The target is RNA 2',3'-cyclic phosphodiesterase from Clostridia.

Target sequence: MGKTMRLFWAINLPDTIKERLWKIQNQLQGTGADAKWVERENLHLTIHFLGEVEIALINNLVAAAQRVLLTQKTFSVQLGGLGVFPDPRRPRVLWTGVTGGGDELREIHRLVSEAMVPFGIPLPGRPFSPHLTLARLRSPRKVPELMVQVRELGDACTHLGTVQVASVDLMQSELTRGGPIYTLMAQIRLKGR

Starting minibinder sequence: RRAVIIPVDGLSPDAPDRLFDELRRIVEDAGSEELSAEDSDEILQDAAEIVRERYGDDVDVYVERGDRRLRVDRAVNPAIAARFFGYPSYLRR

Backbone model:
């Protein structure tokens, strides 16, 4: 097996949206929950996680993604609300949701995920649920306190901003002792309106 | 290199250490149908980080379910993870 990289396809966010999300993360951190908060610079919407991919395949899988996205037009995504997976009694992932543009995201996900199959990356075994991860919980410490704030702040934050989606980006995730470092590997520009 | 193995199926040895109870819960949640492949990979990386905080950086970290084992101290192959978690498991509901 040759050398590999940890790759995913994503929608990157403008700094103004990252700042707004970061302020929400700070407010929720006040609960004292035992969580790993996604670094502000790393906030993103995932389209398709590829896992470890042989470096030799990268150019070809980028070309395949370009081909399937050739006629896809730019669109808007609306962010809002707060939620958790798998459930509020034992949350593991804290997220903000997609309240608009979900159908466009699902179509992008379908096209990209199907294009990756010939490279040994199977279709996901579960439906695509568009969301933006804010934190991952490490333990049940302070979960009741966290969930009160998540419900209250989520009710107040039904409109967290609009993201203009102009590209679908291939990202490398490098695992380091200080956390993941993301590097842009390729950018598939969508067709202007 | 030493290996730390997180058993998922309750075949753990006498485990008085609450650390392994917490890690087991994280790994069980990683198999939850609501989590994406990225979510699952990221929380397994968090579990591996917790192991390394306790036992140092010079360990490999695995999760084990029955006769299946998944290395989680590095990026996880989604196809291998799907077989480990039994990803028709959400097709079984």
């Amino acid at each position: 097996m040759g050398k590999t990289m940890r790759l995913f396809w994503a929608i990157n966010l403008p700094d103004t949206i990252k700042e707004r999300l970061w302020k929400i993360q700070n407010q929720l951190q006040g609960t004292g929950a035992d969580a790993k908060w996604v670094e502000r610079e790393n906030l993103h919407l995932t389209i398709h996680f590829l896992g470890e991919v042989e470096i030799a395949l990268i150019n070809n899988l980028v070309a395949a993604a370009q081909r399937v996205l050739l006629t896809q037009k730019t669109f808007s995504v609306q962010l809002g609300g707060l939620g958790v997976f798998p459930d509020p009694r034992r949350p593991r992932v804290l997220w903000t949701g997609v309240t608009g543009g979900g159908d466009e995201l699902r179509e992008i996900h379908r096209l990209v995920s199907e294009a990756m199959v010939p490279f040994g990356i199977p279709l996901p075994g579960r439906p695509f649920s568009p969301h933006l991860t804010l934190a991952r919980l490490r333990s049940p410490r302070k979960v009741p306190e966290l969930m009160v704030q998540v419900r209250e702040l989520g009710d107040a934050c039904t409109h967290l901003g609009t993201v203009q989606v102009a590209s679908v980006d291939l990202m490398q995730s490098e695992l380091t002792r200080g956390g993941p470092i993301y590097t842009l590997m390729a950018q598939i520009r969508l067709k202007g309106r | 290199r030493r290996a730390v193995i997180i058993p998922v199926d309750g075949l753990s040895p006498d485990a008085p250490d609450r650390l392994f109870d917490e890690l087991r819960r994280i790994v069980e949640d990683a198999g939850s149908e609501e989590l994406s492949a990225e979510d699952s990979d990221e929380i397994l990386q968090d579990a591996a980080e917790i192991v390394r905080e306790r036992y140092g950086d010079d360990v490999d970290v695995y999760v084990e379910r029955g006769d299946r084992r998944l290395r989680v101290d590095r990026a996880v192959n989604p196809a291998i993870a799907a077989r480990f978690f039994g990803y028709p498991s959400y097709l079984r509901r």

Every structure and every statement about binding here comes from prediction, and none has been measured.

The first mutant carries p.Glu53Trp in the binder's second helix, and the modelled interaction gets weaker. Glu53 forms a salt bridge with target Arg138, whereas tryptophan finds no lasting partner. The likely cost is the lost charge pair, which a neutral ring cannot supply. The starting sequence remains the working design.

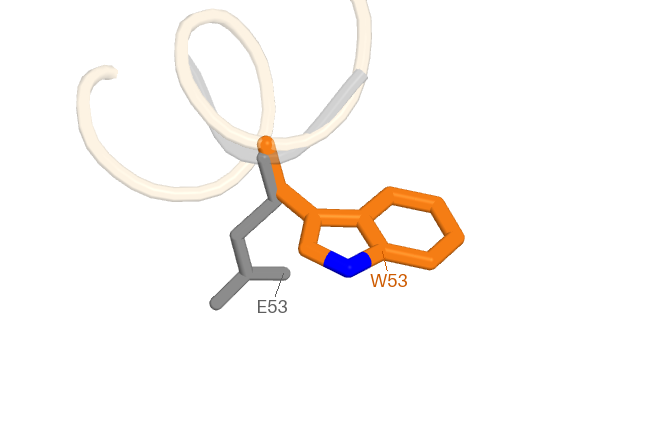
Close-up of p.Glu53Trp with the old binder laid onto the new pose, the old side chain gray and the new orange; target residues, blue in close-ups, are too distant to be drawn here. Only one of the repeated predictions is pictured each time, with dashes for its possible hydrogen bonds; the discussion ignores those that don't recur across predictions.

The loop substitution p.Glu34Arg is predicted to boost binding. Glutamate lies against target Phe85 and Pro86, while arginine keeps only Pro86. Elsewhere, binder Glu22 comes to rest on target Pro140. The local contacts do not explain the gain, which may reflect a small shift in how the binder sits. Arg34 enters the working design.

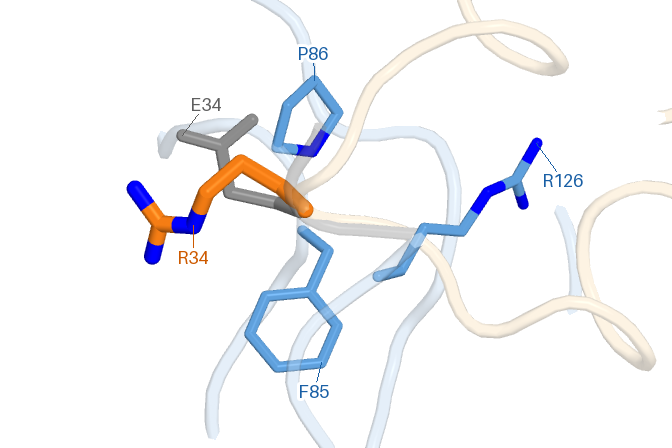
The substitution p.Glu34Arg beside target Phe85, Pro86 and Arg126.

Together, p.Ala30Leu, p.Ser36Thr and p.Asp41Asn are expected to reduce affinity sharply. Binder positions 30 and 36 lose their backbone hydrogen bonds to target Arg126, and binder Ser40 also loses its hydrogen bond there. In the second helix, neutral Asn41 still meets target Phe49 but gives up the salt bridge to target Arg6. Losses at either arginine could be responsible, and the mutant is dropped.

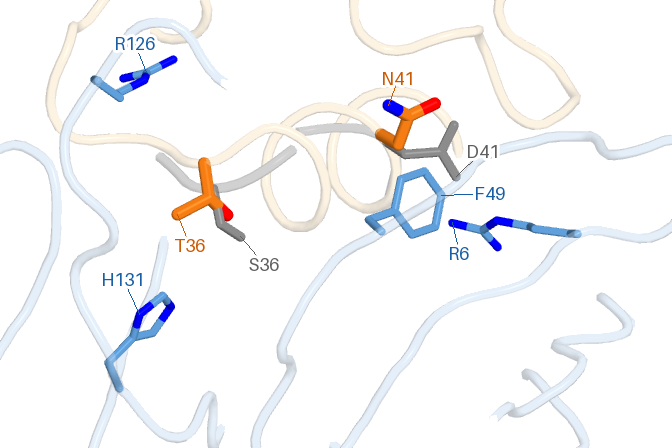
Binder p.Asp41Asn and p.Ser36Thr with target Arg6, Phe49, Arg126 and His131.

With p.Glu33Leu, p.Asp39Glu and p.Ser89Leu, predicted binding is essentially unchanged. The new loop leucines rest on target Arg126 and Pro122, respectively, where their predecessors only grazed the target. In the second helix, Glu39 preserves hydrogen bonds to target His131 and Thr133 but lacks the salt bridge to target Arg136. Backbone hydrogen bonds to target Arg126 also go, so gains and losses may cancel. The working design stays.

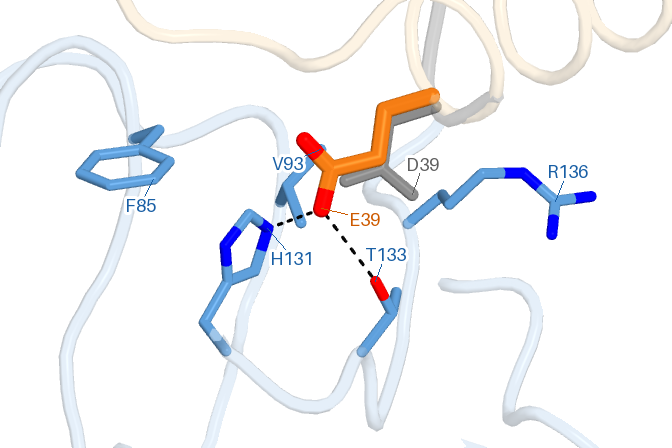
The substitution p.Asp39Glu among target Phe85, Val93, His131, Thr133 and Arg136.

The combination of p.Asp39Met, p.Gln45Tyr and p.Tyr90Asp is predicted to diminish binding greatly. The mutant cannot be placed reliably on the target, so its contacts are unknown. Beforehand, binder Asp39 bonds with target His131, Thr133 and Arg136, binder Gln45 touches target Leu175, and binder Tyr90 contributes little contact. Methionine's inability to sustain that polar network is a plausible but unproven cause. Nothing is kept.

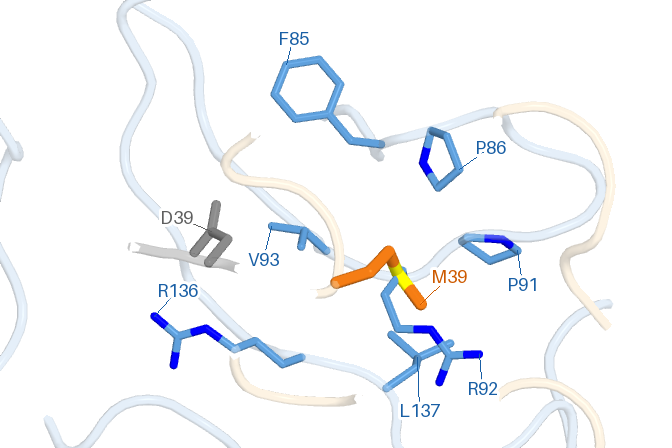
The p.Asp39Met variant laid onto the earlier design's pose, with target residues including Phe85, Arg92, Val93 and Arg136.

On its own, p.Tyr90Glu leaves expected affinity about level. Tyrosine in this binder loop only brushes target Leu123 and Pro124, and glutamate settles against target Pro122 instead. An acid seems tolerable here, which hints that the previous mutant's trouble lies in its helix substitutions. The working design retains Tyr90.

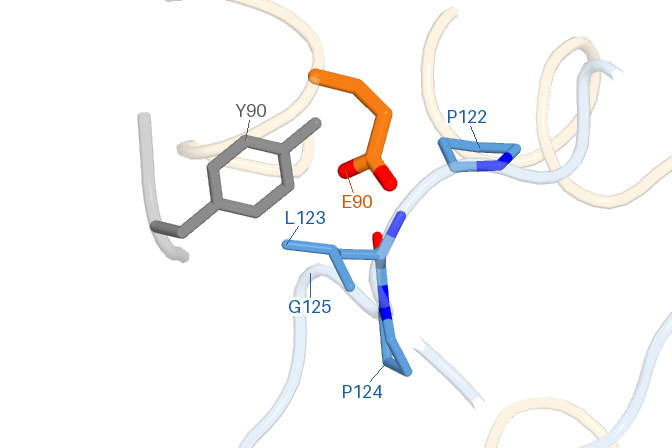
The substitution p.Tyr90Glu near target Pro122, Leu123, Pro124 and Gly125, with the old binder laid onto the new pose.

When p.Glu42Gln, p.Asp46Glu and p.Ser89Asn are combined, the modelled interaction weakens. In the second helix, Gln42 stays against target Arg136 but loses the salt bridge to target Arg6. The longer Glu46 keeps its pairing with target Lys36 and adds target Arg138, although binder Ile50 loses hold of that arginine. Binder Asn89 has no steady partner. The added charge pair apparently fails to repay the losses, and the mutant is set aside.

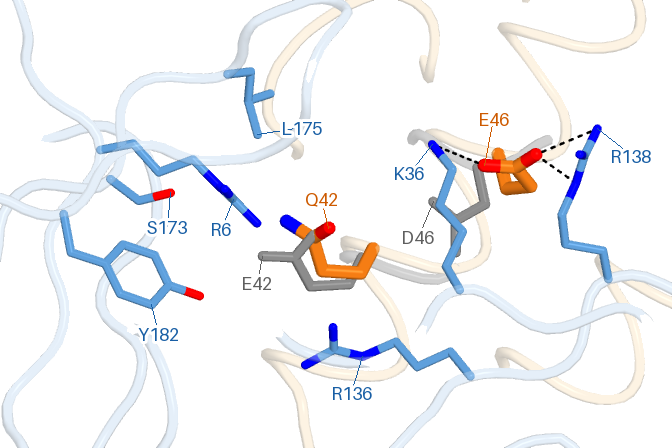
Binder p.Glu42Gln and p.Asp46Glu with target residues including Arg6, Lys36, Arg136 and Arg138.

A mutant bearing p.Ile26Met, p.Asp41Glu and p.Ser89Val is expected to enhance affinity. Met26 in the first helix still lies on target Arg92, and binder Glu41 keeps aspartate's contacts with target Arg6 and Phe49. Val89 brings a nonpolar surface to target Pro122, while neighbouring binder Tyr90 gains a backbone hydrogen bond with target Leu123. Binder Glu28 also pairs with target Arg90. These gains seem to outweigh contacts lost elsewhere, though no single substitution can take the credit. All three join the working design.

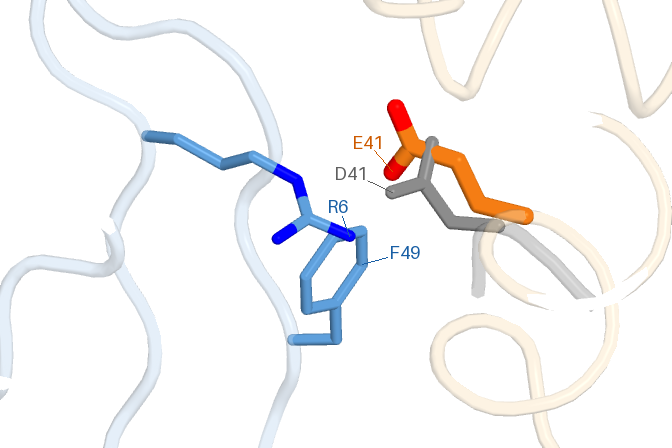
The substitution p.Asp41Glu next to target Arg6 and Phe49.

Introducing p.Asp29Arg, p.Glu41Asp and p.Ile43Val makes the modelled interaction much weaker. Asp29 in the first helix forms salt bridges with target Arg90 and Arg92; arginine forfeits both and brings positive charge close to Arg90. Binder Arg25 and Glu28 also lose that target residue. Binder Asp41 keeps its partners, but the shorter Val43 hardly reaches target Arg92 and Arg136. Repulsion and looser packing probably both contribute, and the working design is unchanged.

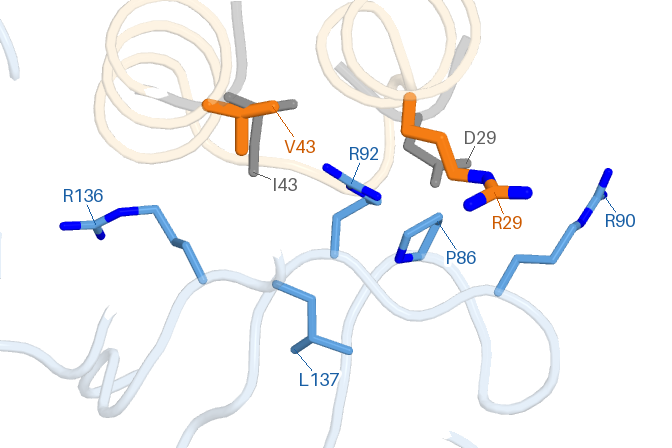
Binder p.Asp29Arg and p.Ile43Val with target Pro86, Arg90, Arg92, Arg136 and Leu137.

The substitutions p.Glu22Arg, p.Met26Ile and p.Arg34Asp are predicted to diminish binding. In the first helix, position 22 trades its salt bridge with target Arg92 for one with the target's own Asp34. The arginine also bonds to the backbone of target Arg138 but sits near its positive charge. Binder Ile26 still meets target Arg92, while binder Asp34 keeps target Phe85 and loses Pro86. Either charge reversal could be costly, and none of the three is adopted.

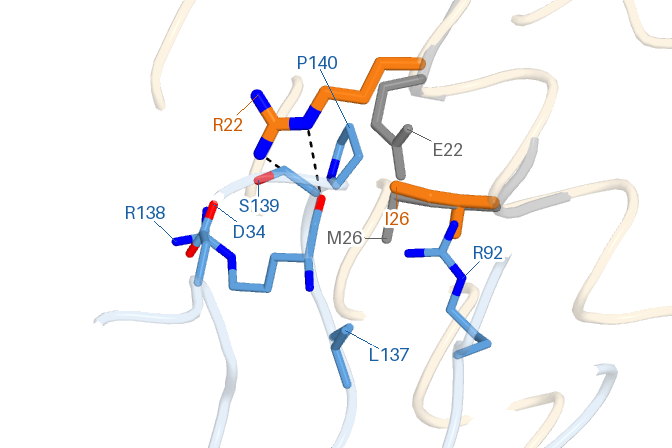
Binder p.Glu22Arg and p.Met26Ile with target residues including Asp34, Arg92, Arg138 and Ser139.

With p.Ala75Pro, p.Ala81Ile and p.Tyr87Leu, the modelled interaction gets stronger. Pro75, in the loop before the third helix, keeps target Glu52 and adds contact with target Arg6; its ring may also steady the loop. Binder Ile81 only skims target Arg126, while binder Leu87 stays on that arginine and leaves target Gly125. Target Arg136 now pairs with binder Glu42 and Asp46 in place of Asp39. The contributions cannot be separated, and this mutant becomes the working design.

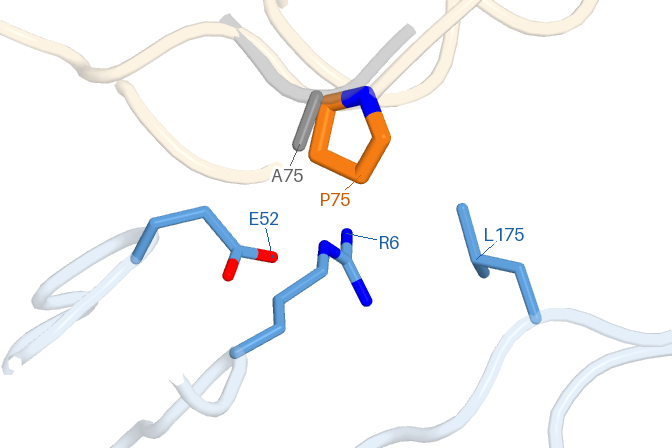
The substitution p.Ala75Pro beside target Arg6, Glu52 and Leu175.

Combining p.Arg34Val, p.Glu41Asp and p.Pro75Ser is expected to reduce affinity. Binder Val34 and Asp41 retain their predecessors' partners, but Ser75 no longer reaches target Arg6. In the first helix, Glu22 loses its salt bridge to target Arg92, and Arg25 its backbone hydrogen bond to target Arg90. Part of the cost may therefore be indirect. The mutant is not carried forward.

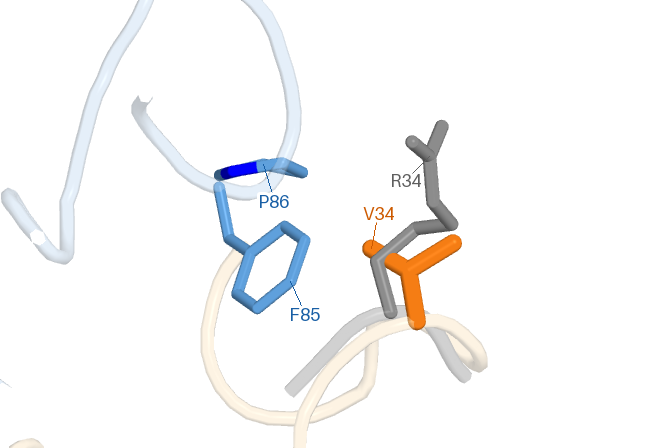
The substitution p.Arg34Val with target Phe85 and Pro86.

The mutant with p.Glu33His, p.Asp46Glu and p.Arg93Ile shows no clear change in predicted binding. Binder position 33 remains at the fringe of the interface. Binder Glu46 exchanges salt bridges with target Lys36 and Arg136 for one with Arg138, while binder Asp39 picks up target Arg136. The binder's terminal Ile93 leans on target Glu114. This looks like an even exchange, and the working design stands.

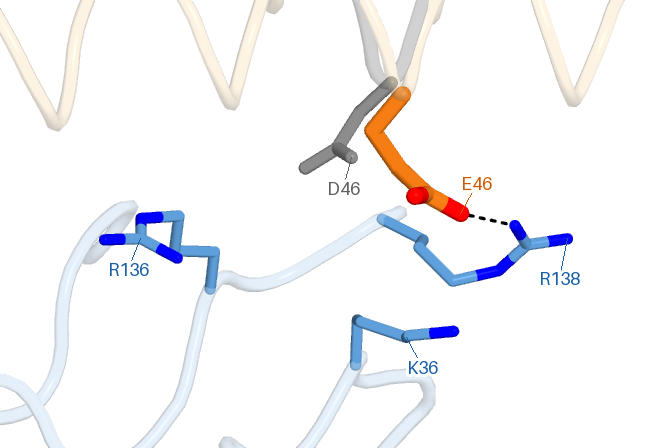
The substitution p.Asp46Glu among target Lys36, Arg136 and Arg138.

Taken together, p.Ile50Lys, p.Glu53Met and p.Pro78Ala are predicted to diminish binding severely. Target Arg138 loses both the packing of binder Ile50 and the salt bridge from binder Glu53, and is left with a glancing contact from a like-charged lysine. In the third helix, Ala78 keeps target Phe49 but loses Leu50. The result agrees with p.Glu53Trp in suggesting that the acid matters, though the other substitutions may add to the damage. All three are discarded.

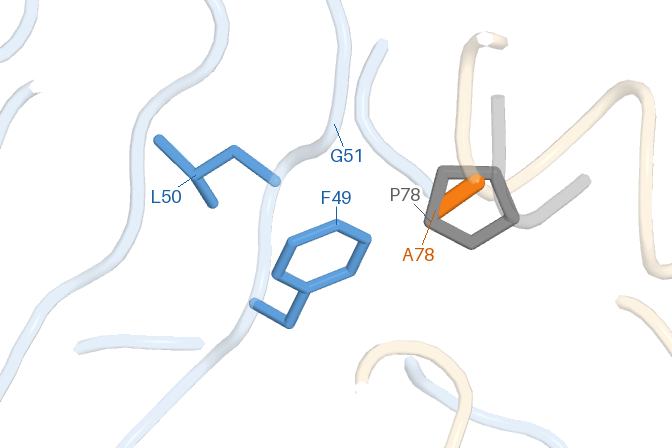
The substitution p.Pro78Ala near target Phe49, Leu50 and Gly51.

The single substitution p.Ala79Glu leaves the modelled interaction about as strong as before. Both side chains at this third-helix position rest on target Pro122, and binder Asn77 gains contact with target Gly51. The added charge finds no salt bridge, which may be why it brings no benefit. Ala79 stays.

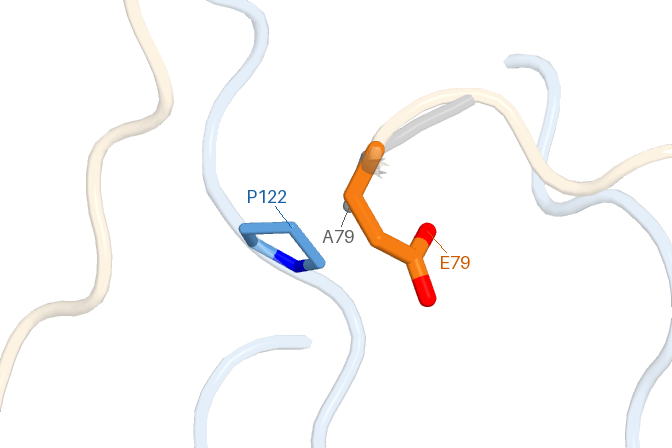
The substitution p.Ala79Glu beside target Pro122.

The best design overall is the working design carrying p.Ile26Met, p.Glu34Arg, p.Asp41Glu, p.Ala75Pro, p.Ala81Ile, p.Tyr87Leu and p.Ser89Val. Its interface is modelled with confidence, and it is predicted to bind far more strongly than the starting minibinder.

Final sequence: RRAVIIPVDGLSPDAPDRLFDELRRMVEDAGSERLSAEDSEEILQDAAEIVRERYGDDVDVYVERGDRRLRVDRPVNPAIIARFFGLPVYLRR

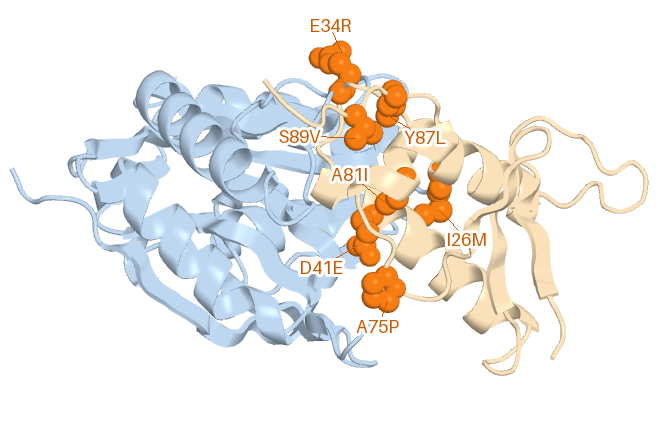
The whole final complex, with the target pale blue, the binder pale orange and side chains that differ from the start as orange spheres.

Above all, the predictions favor a binder that presents acids to this target's basic residues. In the binder's first helix, Glu22, Glu28 and Asp29 engage target Arg90 and Arg92. In the second, Glu41 and Glu42 pair with target Arg6, Glu42 and Asp46 with target Arg136, Asp46 and Glu49 with target Lys36, and Glu53 with target Arg138. Of these, only Glu53 is tested in isolation. Binder Glu38 adds hydrogen bonds to target His44 and Thr46, and binder Asp39 to target His131 and Thr133.

Around those charges, the favored design places nonpolar side chains: Met26, Ile43, Ile50 and Leu87 along target arginines, Leu35 on target Phe85, Pro75 on target Arg6, Pro78 on target Phe49, and Val89 on target Pro122. Binder position 34 prefers arginine to glutamate, for reasons the contacts leave unclear, while positions 79 and 90 accept glutamate without gain. The changes to avoid, judging mostly from combined substitutions, are neutralizing or reversing the paired acids, shrinking the packing side chains, and stripping away the hydrogen bonds to target Arg126.